# Substitutions in a nanobody against polynucleotide kinase

Target, polynucleotide kinase (possibly a single domain of it): MKNILVENLNLKLKEGHAVCFDFDGVIHKYSKGWQDGSIYDEYNKEIINLMCFLQKAGIPIFICSTREPMQIISWWNKQGFWCEAVSISNDKTFWNDLNCIGVTNRKLPAQLYIDDRAYNYSEQTMKEIILDLSVKE

Starting nanobody: EVQLQESGGGLVQAGGSLRLSCAASGRTDDVNYVGWFRQAPGKEREFVAEIFLFLGFAYYADSVKGRFTISRDNAKNTVYLQMNSLKPEDTAVYYCAAPTIFTRGFAYWGQGTQVTVSS

Computed backbone of the complex, before any changes:
């Protein structure tokens, strides 16, 4: 079923195709980096709002992180957000559920990955990538 | 937690205009979008328009598209519904409603404001 918000706003994103969010540095502010492995910081409200909007627009949402999925699930569900988070079972090769947030430590297919440590690679961005890899001046 | 109050309803002639306001109070930082609904006597409540406060994206029911405009003033925690080219069939009680990032759908509702469009 097409989501009328997506059609109305002419979004580039395709309904039914997942968007993946990183956890630390994206959903979780992670302002002090690694400490003791705990989830110690605030969540990023603008990211939470985006996740909610995209899911309402018919776009499945999952979190991909190197953390144990149950740590993130427990944290998410304690926040009391609009839907629960669940682990994506190992036999699933993609995420298409619109009633919950999936959580995994596998890089599953997504039409977009939202990550604070990523580049949007293209022939046009290659020079930016090389520049950012340069030794600090 | 969140309280919503509509205003701006009234009596207007067909072809006229009216602007409704929905003022939010309480824990307004948690409100992520606001919708307008209407209910005519003897009919079920129907969706009119909604706006996603974070990005300002708006959506309209087909019956009001092109005539109604939803907008927001985040500084005043207020959402507006500008209703132009009003028709007698727009006569209804208009409600604003809001979910939050903590609710499953439209959990908070105003008490409604009457809009009457005469021939």
């Amino acid at each position: 079923m097409k989501n009328i918000l997506v059609e109305n706003l002419n979004l580039k994103l395709k309904e039914g195709h997942a968007v993946c969010f990183d956890f630390d540095g994206v959903i979780h502010k992670y302002s002090k980096g690694w400490q003791d492995g705990s989830i110690y910081d605030e969540y990023n409200k603008e990211i939470i709002n985006l996740m909610c909007f995209l899911q309402k627009a018919g776009i499945p949402i999952f979190i991909c992180s190197t953390r144990e999925p149950m740590q993130i699930i427990s944290w998410w569900n304690k926040q009391g957000f609009w839907c629960e988070a669940v682990s994506i079972s190992n036999d699933k090769t993609f995420w298409n559920d619109l009633n919950c947030i999936g959580v995994t430590n596998r890089k599953l297919p997504a039409q977009l990955y939202i990550d604070d440590r990523a580049y949007n690679y293209s022939e046009q961005t290659m020079k930016e990538i090389i520049l950012d890899l340069s030794v600090k001046e | 937690e969140v309280q919503l109050q509509e205003s701006g309803g009234g009596l207007v002639q067909a072809g006229g205009s009216l602007r409704l306001s929905c003022a939010a109070s309480g824990r307004t930082d948690d409100v992520n979008y606001v919708g307008w609904f209407r209910q005519a006597p003897g009919k079920e409540r129907e969706f009119v328009a909604e706006i996603f406060l974070f990005l300002g994206f708006a959506y309209y029911a087909d019956s009001v598209k092109g005539r109604f405009t939803i907008s927001r003033d985040n500084a005043k925690n207020t959402v507006y519904l500008q209703m132009n080219s009003l028709k007698p069939e727009d006569t209804a009680v208009y409600y604003c409603a809001a979910p939050t990032i903590f609710t499953r759908g439209f959990a908070y509702w105003g008490q409604g404001t009457q809009v009457t469009v005469s021939s």

The site combines helical target residues, including Lys45, Ile48, Asn49, Phe53 and Lys56, with a strand around Ile4 and a loop carrying Phe81 and Trp82. Binder Asp30 and Glu50 form salt bridges with target Lys45 and Lys56, respectively. The binder's CDR2 loop covers Phe53, while its CDR3 lies against Phe81.

Numbering is sequential along each chain and follows no antibody scheme. All structures and binding effects here are computed estimates that experiments would have to confirm. Each trial modifies the baseline, the best design up to that point.

## The nonpolar contacts of CDR2 and CDR3

Trial 1 puts isoleucine in place of binder Phe52 and lysine in place of Phe102, and predicted binding is essentially unchanged. Ile52 keeps target Phe53 but loses Asn49, while Lys102 lies against Phe81 and adds Gly80, presumably using its hydrocarbon stem. Binder Phe54 picks up target Leu50 and Phe53 as binder Phe57 leaves Phe53. Gains and losses may cancel, and the starting design remains the baseline.

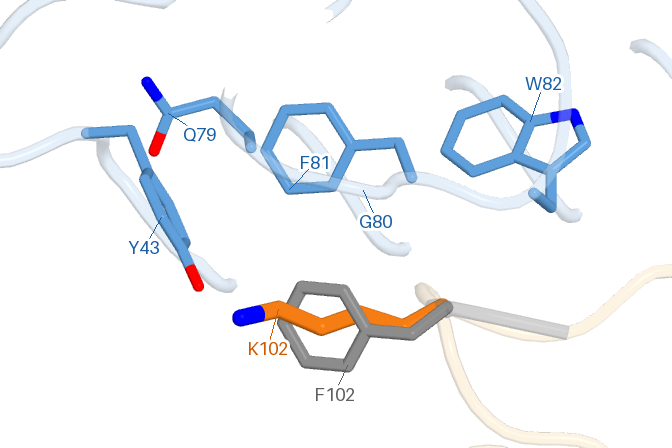
Lysine in place of binder Phe102 near target Gly80 and Phe81, with the old side chain gray, the new one orange and target residues blue. The close-ups each come from a single predicted structure, whose polar contacts are dashed; some don't hold up in repeat predictions, and the text doesn't count them.

With arginine in place of binder Phe57 in trial 2, computed binding goes down. Phe57 rests on target Leu9, Leu11 and Phe53, whereas the variant cannot be placed reliably. A charged group probably suits this greasy patch poorly, and Phe57 stays.

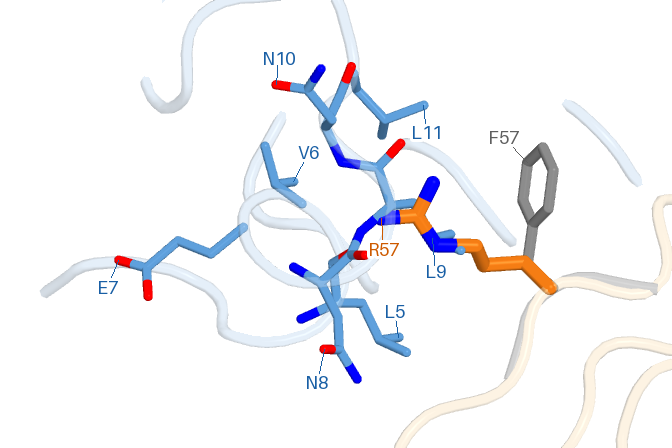
Arginine in place of binder Phe57, overlaid on the baseline pose beside target Leu5, Leu9 and Leu11.

Trial 3 has tryptophan in place of binder Ile101 and leucine in place of Thr103. Predicted binding is reduced. Ile101 normally fits against target Ile48, Asn49 and Phe81 and makes a backbone-to-backbone hydrogen bond with Trp82, which Thr103 only grazes. The variant has no dependable pose. Tryptophan may be the wrong shape for this spot, though either substitution could be responsible, and both are dropped.

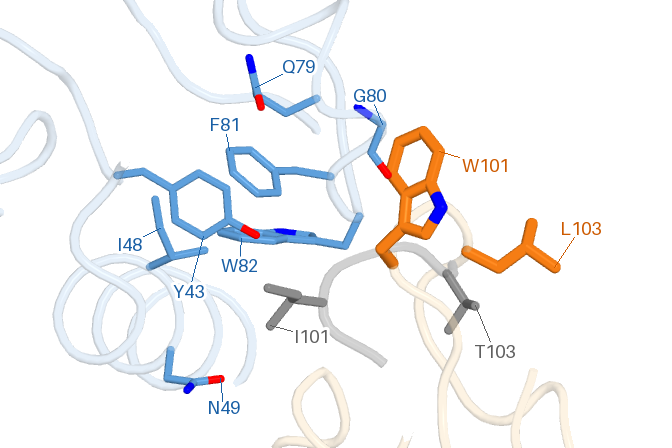
Tryptophan in place of binder Ile101 and leucine in place of Thr103, overlaid on the baseline pose near target Ile48, Phe81 and Trp82.

## The margins of the interface

In trial 4, proline in place of binder Phe54 and lysine in place of Arg104 improve predicted binding. Phe54 has no consistent partner, but Pro54 meets target Asn49. Arg104 brushes target Trp82 and Glu84, and Lys104 only Trp82. Binder Asp29 also gains a backbone hydrogen bond to target Lys45. Proline may steady CDR2, although its effect is not isolated. Both substitutions enter the baseline.

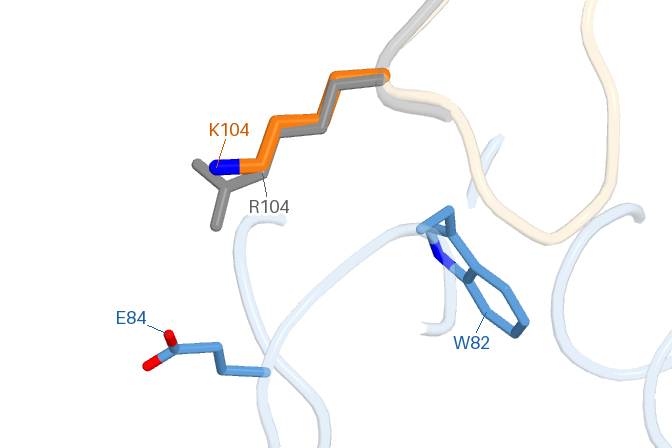
Lysine in place of binder Arg104, with target Trp82 and Glu84.

Computed binding goes up in trial 5, with tyrosine in place of binder Phe106. Either ring makes only glancing contact with target Lys56, so the contacts do not explain the gain. Tyr106 is carried forward.

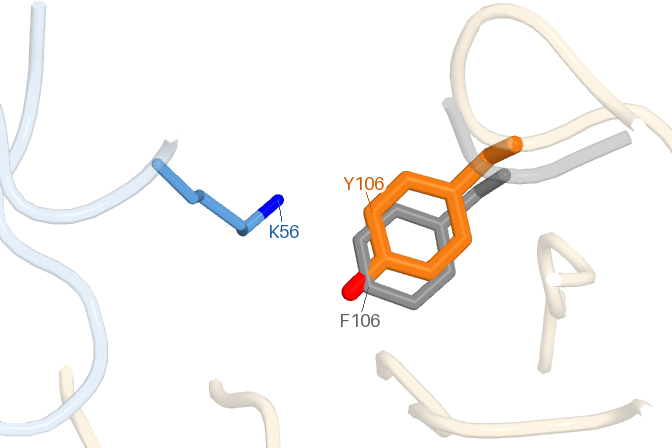
Tyrosine in place of binder Phe106, beside target Lys56.

## Around target Asn49 and Phe53

Trial 6 places tyrosine in place of binder Phe52, and predicted binding is sharply reduced. Phe52 sits against target Phe53, but the tyrosine variant yields no trustworthy pose. The added hydroxyl may be hard to accommodate on this closely fitted surface. The baseline keeps Phe52.

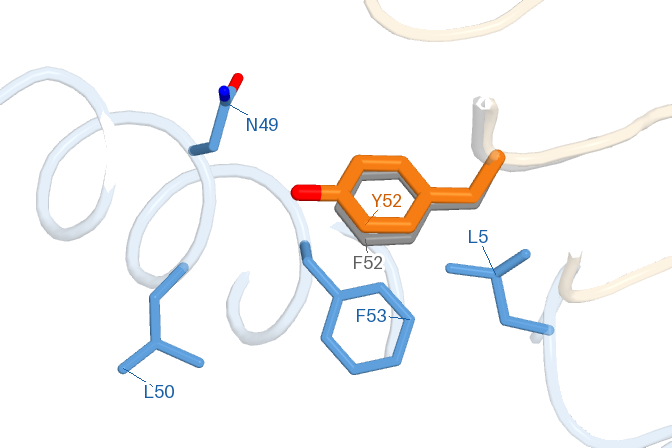
Tyrosine in place of binder Phe52, overlaid on the baseline pose near target Asn49, Leu50 and Phe53.

With serine in place of binder Asn32 in trial 7, computed binding goes down steeply. Asn32 lightly touches target Asn49 and Cys52. Ser32 settles against Asn49, as does binder Ile101, but the pose shifts. Binder Asp29 loses its hydrogen bond to target Lys45, and binder Arg27 approaches that lysine. The resulting repulsion between positive charges may contribute, and Asn32 stays.

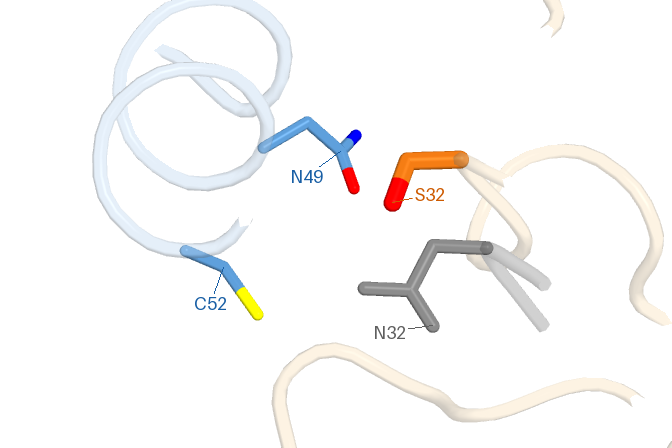
Serine in place of binder Asn32, with target Asn49 and Cys52.

Trial 8, histidine in place of binder Pro54, greatly reduces predicted binding. In this comparison both residues just skim target Asn49. The pose moves, bringing binder Phe52 onto target Lys56 and binder Leu55 onto Phe53. These added contacts do not account for the loss, which may instead reflect proline's restraint on the loop. Pro54 is retained.

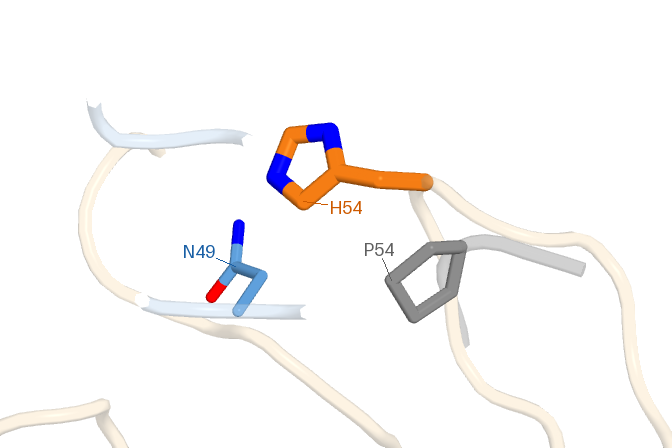
Histidine in place of binder Pro54, beside target Asn49.

## The target lysines and neighboring nonpolar patches

Trial 9 combines asparagine in place of binder Asp30 with methionine in place of Phe102. Computed binding goes down. The salt bridge from position 30 to target Lys45 becomes a hydrogen bond, although binder Asp29 now pairs with that lysine. Met102 keeps target Phe81 and adds Gly80. Losing either the charge or the ring could be the cost, and neither substitution is kept.

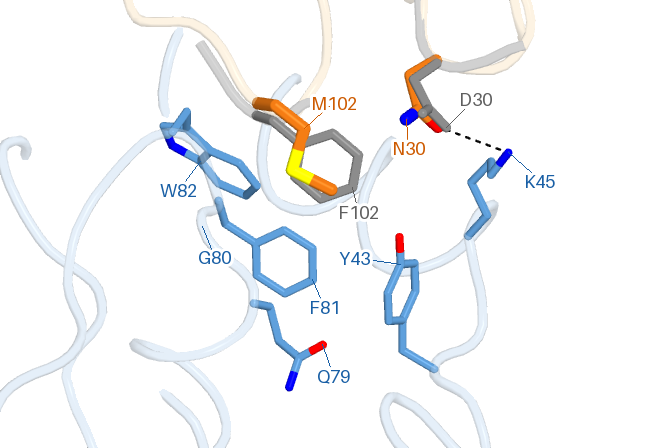
Methionine in place of binder Phe102 and asparagine in place of Asp30, with target Lys45, Gly80 and Phe81.

Predicted binding is heavily reduced in trial 10, with isoleucine in place of binder Phe52 and leucine in place of Ile101. In the baseline, Phe52 meets target Phe53, while Ile101 contacts Tyr43, Ile48 and Phe81 and bonds to the Trp82 backbone. The variant's placement is uncertain. Because Ile52 was tolerated in trial 1, suspicion falls on leucine's different branching, but that trial had a different baseline and partner substitution. The pair is discarded.

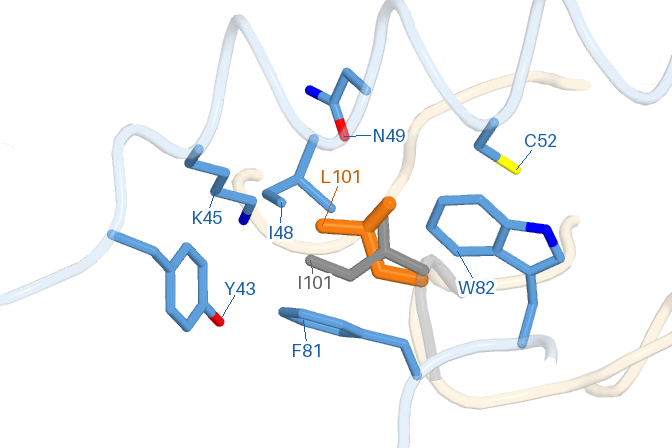
Leucine in place of binder Ile101, among target Tyr43, Ile48, Phe81 and Trp82.

Trial 11 introduces isoleucine in place of binder Phe57 and glutamine in place of Pro99, and predicted binding is improved. Phe57 spans target Leu5, Leu9 and Phe53, while the smaller Ile57 keeps only Phe53. Pro99 has no stable contact, but Gln99 hydrogen-bonds to target Lys56. The pose shifts, and binder Asn32 gains a hydrogen bond to target Asn49. The new polar contacts may outweigh the lost packing, and the pair joins the baseline.

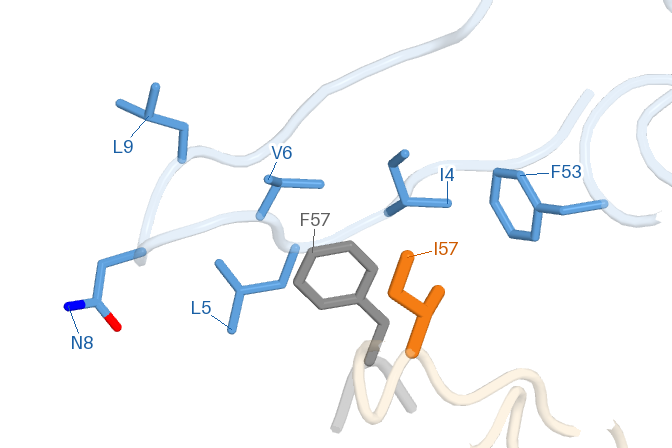
Isoleucine in place of binder Phe57, with target Leu5, Leu9 and Phe53.

Computed binding goes far down in trial 12, with glutamate in place of binder Asp30 and glutamine in place of Tyr33. Despite keeping the charge, Glu30 loses the salt bridge and hardly reaches target Lys45. Tyr33 lies against target Lys56, whereas Gln33 only brushes it and Phe53. Weaker engagement of both lysines probably outweighs binder Ile101's added packing on target Asn49 and Phe81. The baseline stands.

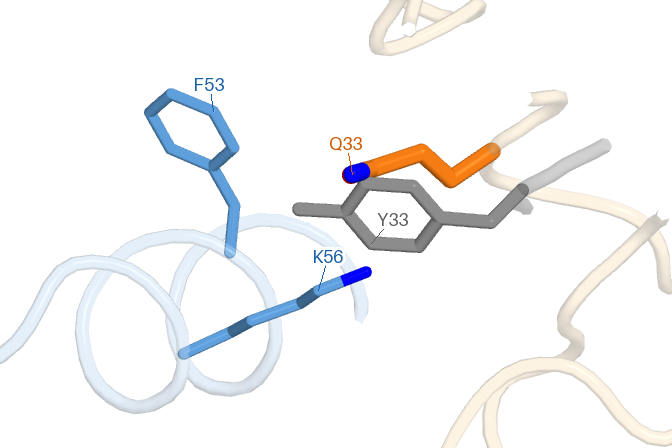
Glutamine in place of binder Tyr33, near target Phe53 and Lys56.

In trial 13, aspartate in place of binder Glu50 and tryptophan in place of Phe102 reduce predicted binding. Asp50 preserves the salt bridge to target Lys56. Trp102 extends from target Phe81 to Gly80 and Tyr43, while binder Ile101 trades Tyr43 for Phe81. Binder Ala58 also gains a backbone hydrogen bond with target Leu5. The contacts offer no clear reason for the decline, and both substitutions are dropped.

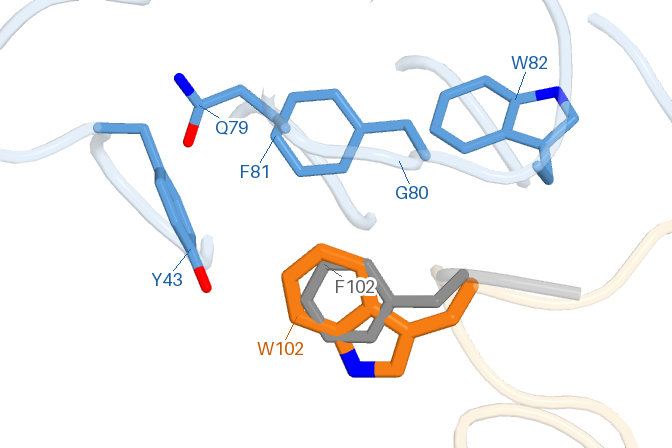
Tryptophan in place of binder Phe102, with target Tyr43, Gly80 and Phe81.

## Beside target Lys56 and Phe53

Tryptophan in place of binder Tyr106 leaves predicted binding about level in trial 14. Both rings merely graze target Lys56. Binder Gln99 loses its hydrogen bond to that lysine, suggesting that this bond is not decisive by itself. Tyr106 stays.

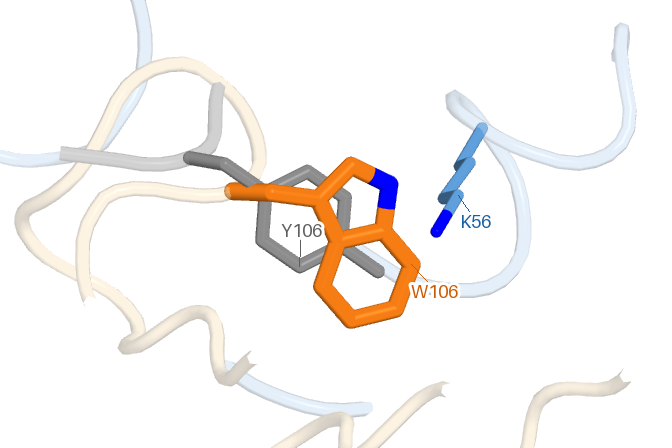
Tryptophan in place of binder Tyr106, beside target Lys56.

Trial 15 pairs tyrosine in place of binder Phe52 with valine in place of Ile57, and computed binding goes down. Tyr52 keeps target Phe53 and exchanges packing on Asn49 for a hydrogen bond to its backbone. Val57 moves from Phe53 to target Leu9, and binder Leu55 gains Phe53. However, binder Asn32 and Gln99 lose their hydrogen bonds, and Ile101 leaves target Tyr43. As trial 6 suggests, the hydroxyl may disturb the fit, though valine could contribute. Neither is kept.

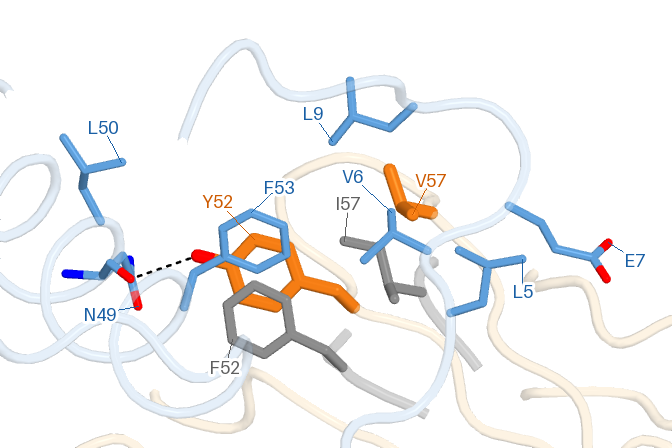
Valine in place of binder Ile57 and tyrosine in place of Phe52, near target Leu9, Asn49 and Phe53.

## What the predictions favor

The best design comes from trial 11: EVQLQESGGGLVQAGGSLRLSCAASGRTDDVNYVGWFRQAPGKEREFVAEIFLPLGIAYYADSVKGRFTISRDNAKNTVYLQMNSLKPEDTAVYYCAAQTIFTKGYAYWGQGTQVTVSS

It carries Pro54, Ile57, Gln99, Lys104 and Tyr106. Its predicted binding is greatly improved over the start, and its interface is modelled with confidence.

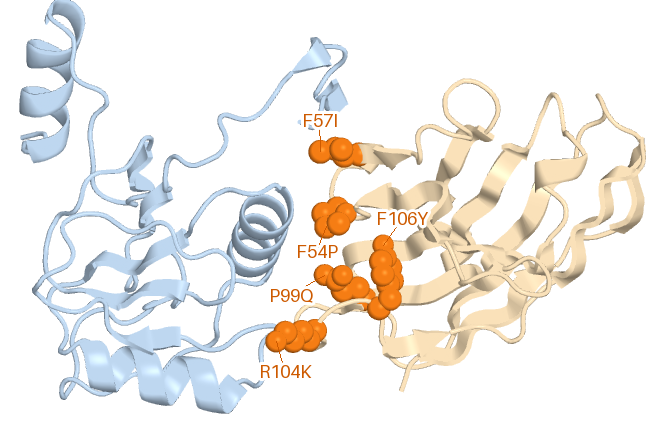
The final complex, with the target pale blue, the binder pale orange and side chains that differ from the start as orange spheres.

The predictions favor nonpolar binder side chains on the target's hydrophobic patches: Phe52 and Ile57 on Phe53, Ile101 on Tyr43 and Ile48 with its backbone bonded to Trp82, and Phe102 on Phe81. Around these, they favor binder Asp30 at target Lys45, binder Asn32 and Pro54 at Asn49, and binder Tyr33, Glu50 and Gln99 at Lys56. At the margin, tyrosine or tryptophan suits binder position 106.

Single substitutions argue against tyrosine at binder position 52, arginine at 57, histidine at 54 and serine at 32. Paired substitutions suggest, less firmly, leaving Asp30, Tyr33 and Ile101 alone. Extra contacts do not reliably improve predicted binding, especially when existing salt bridges or hydrogen bonds are lost.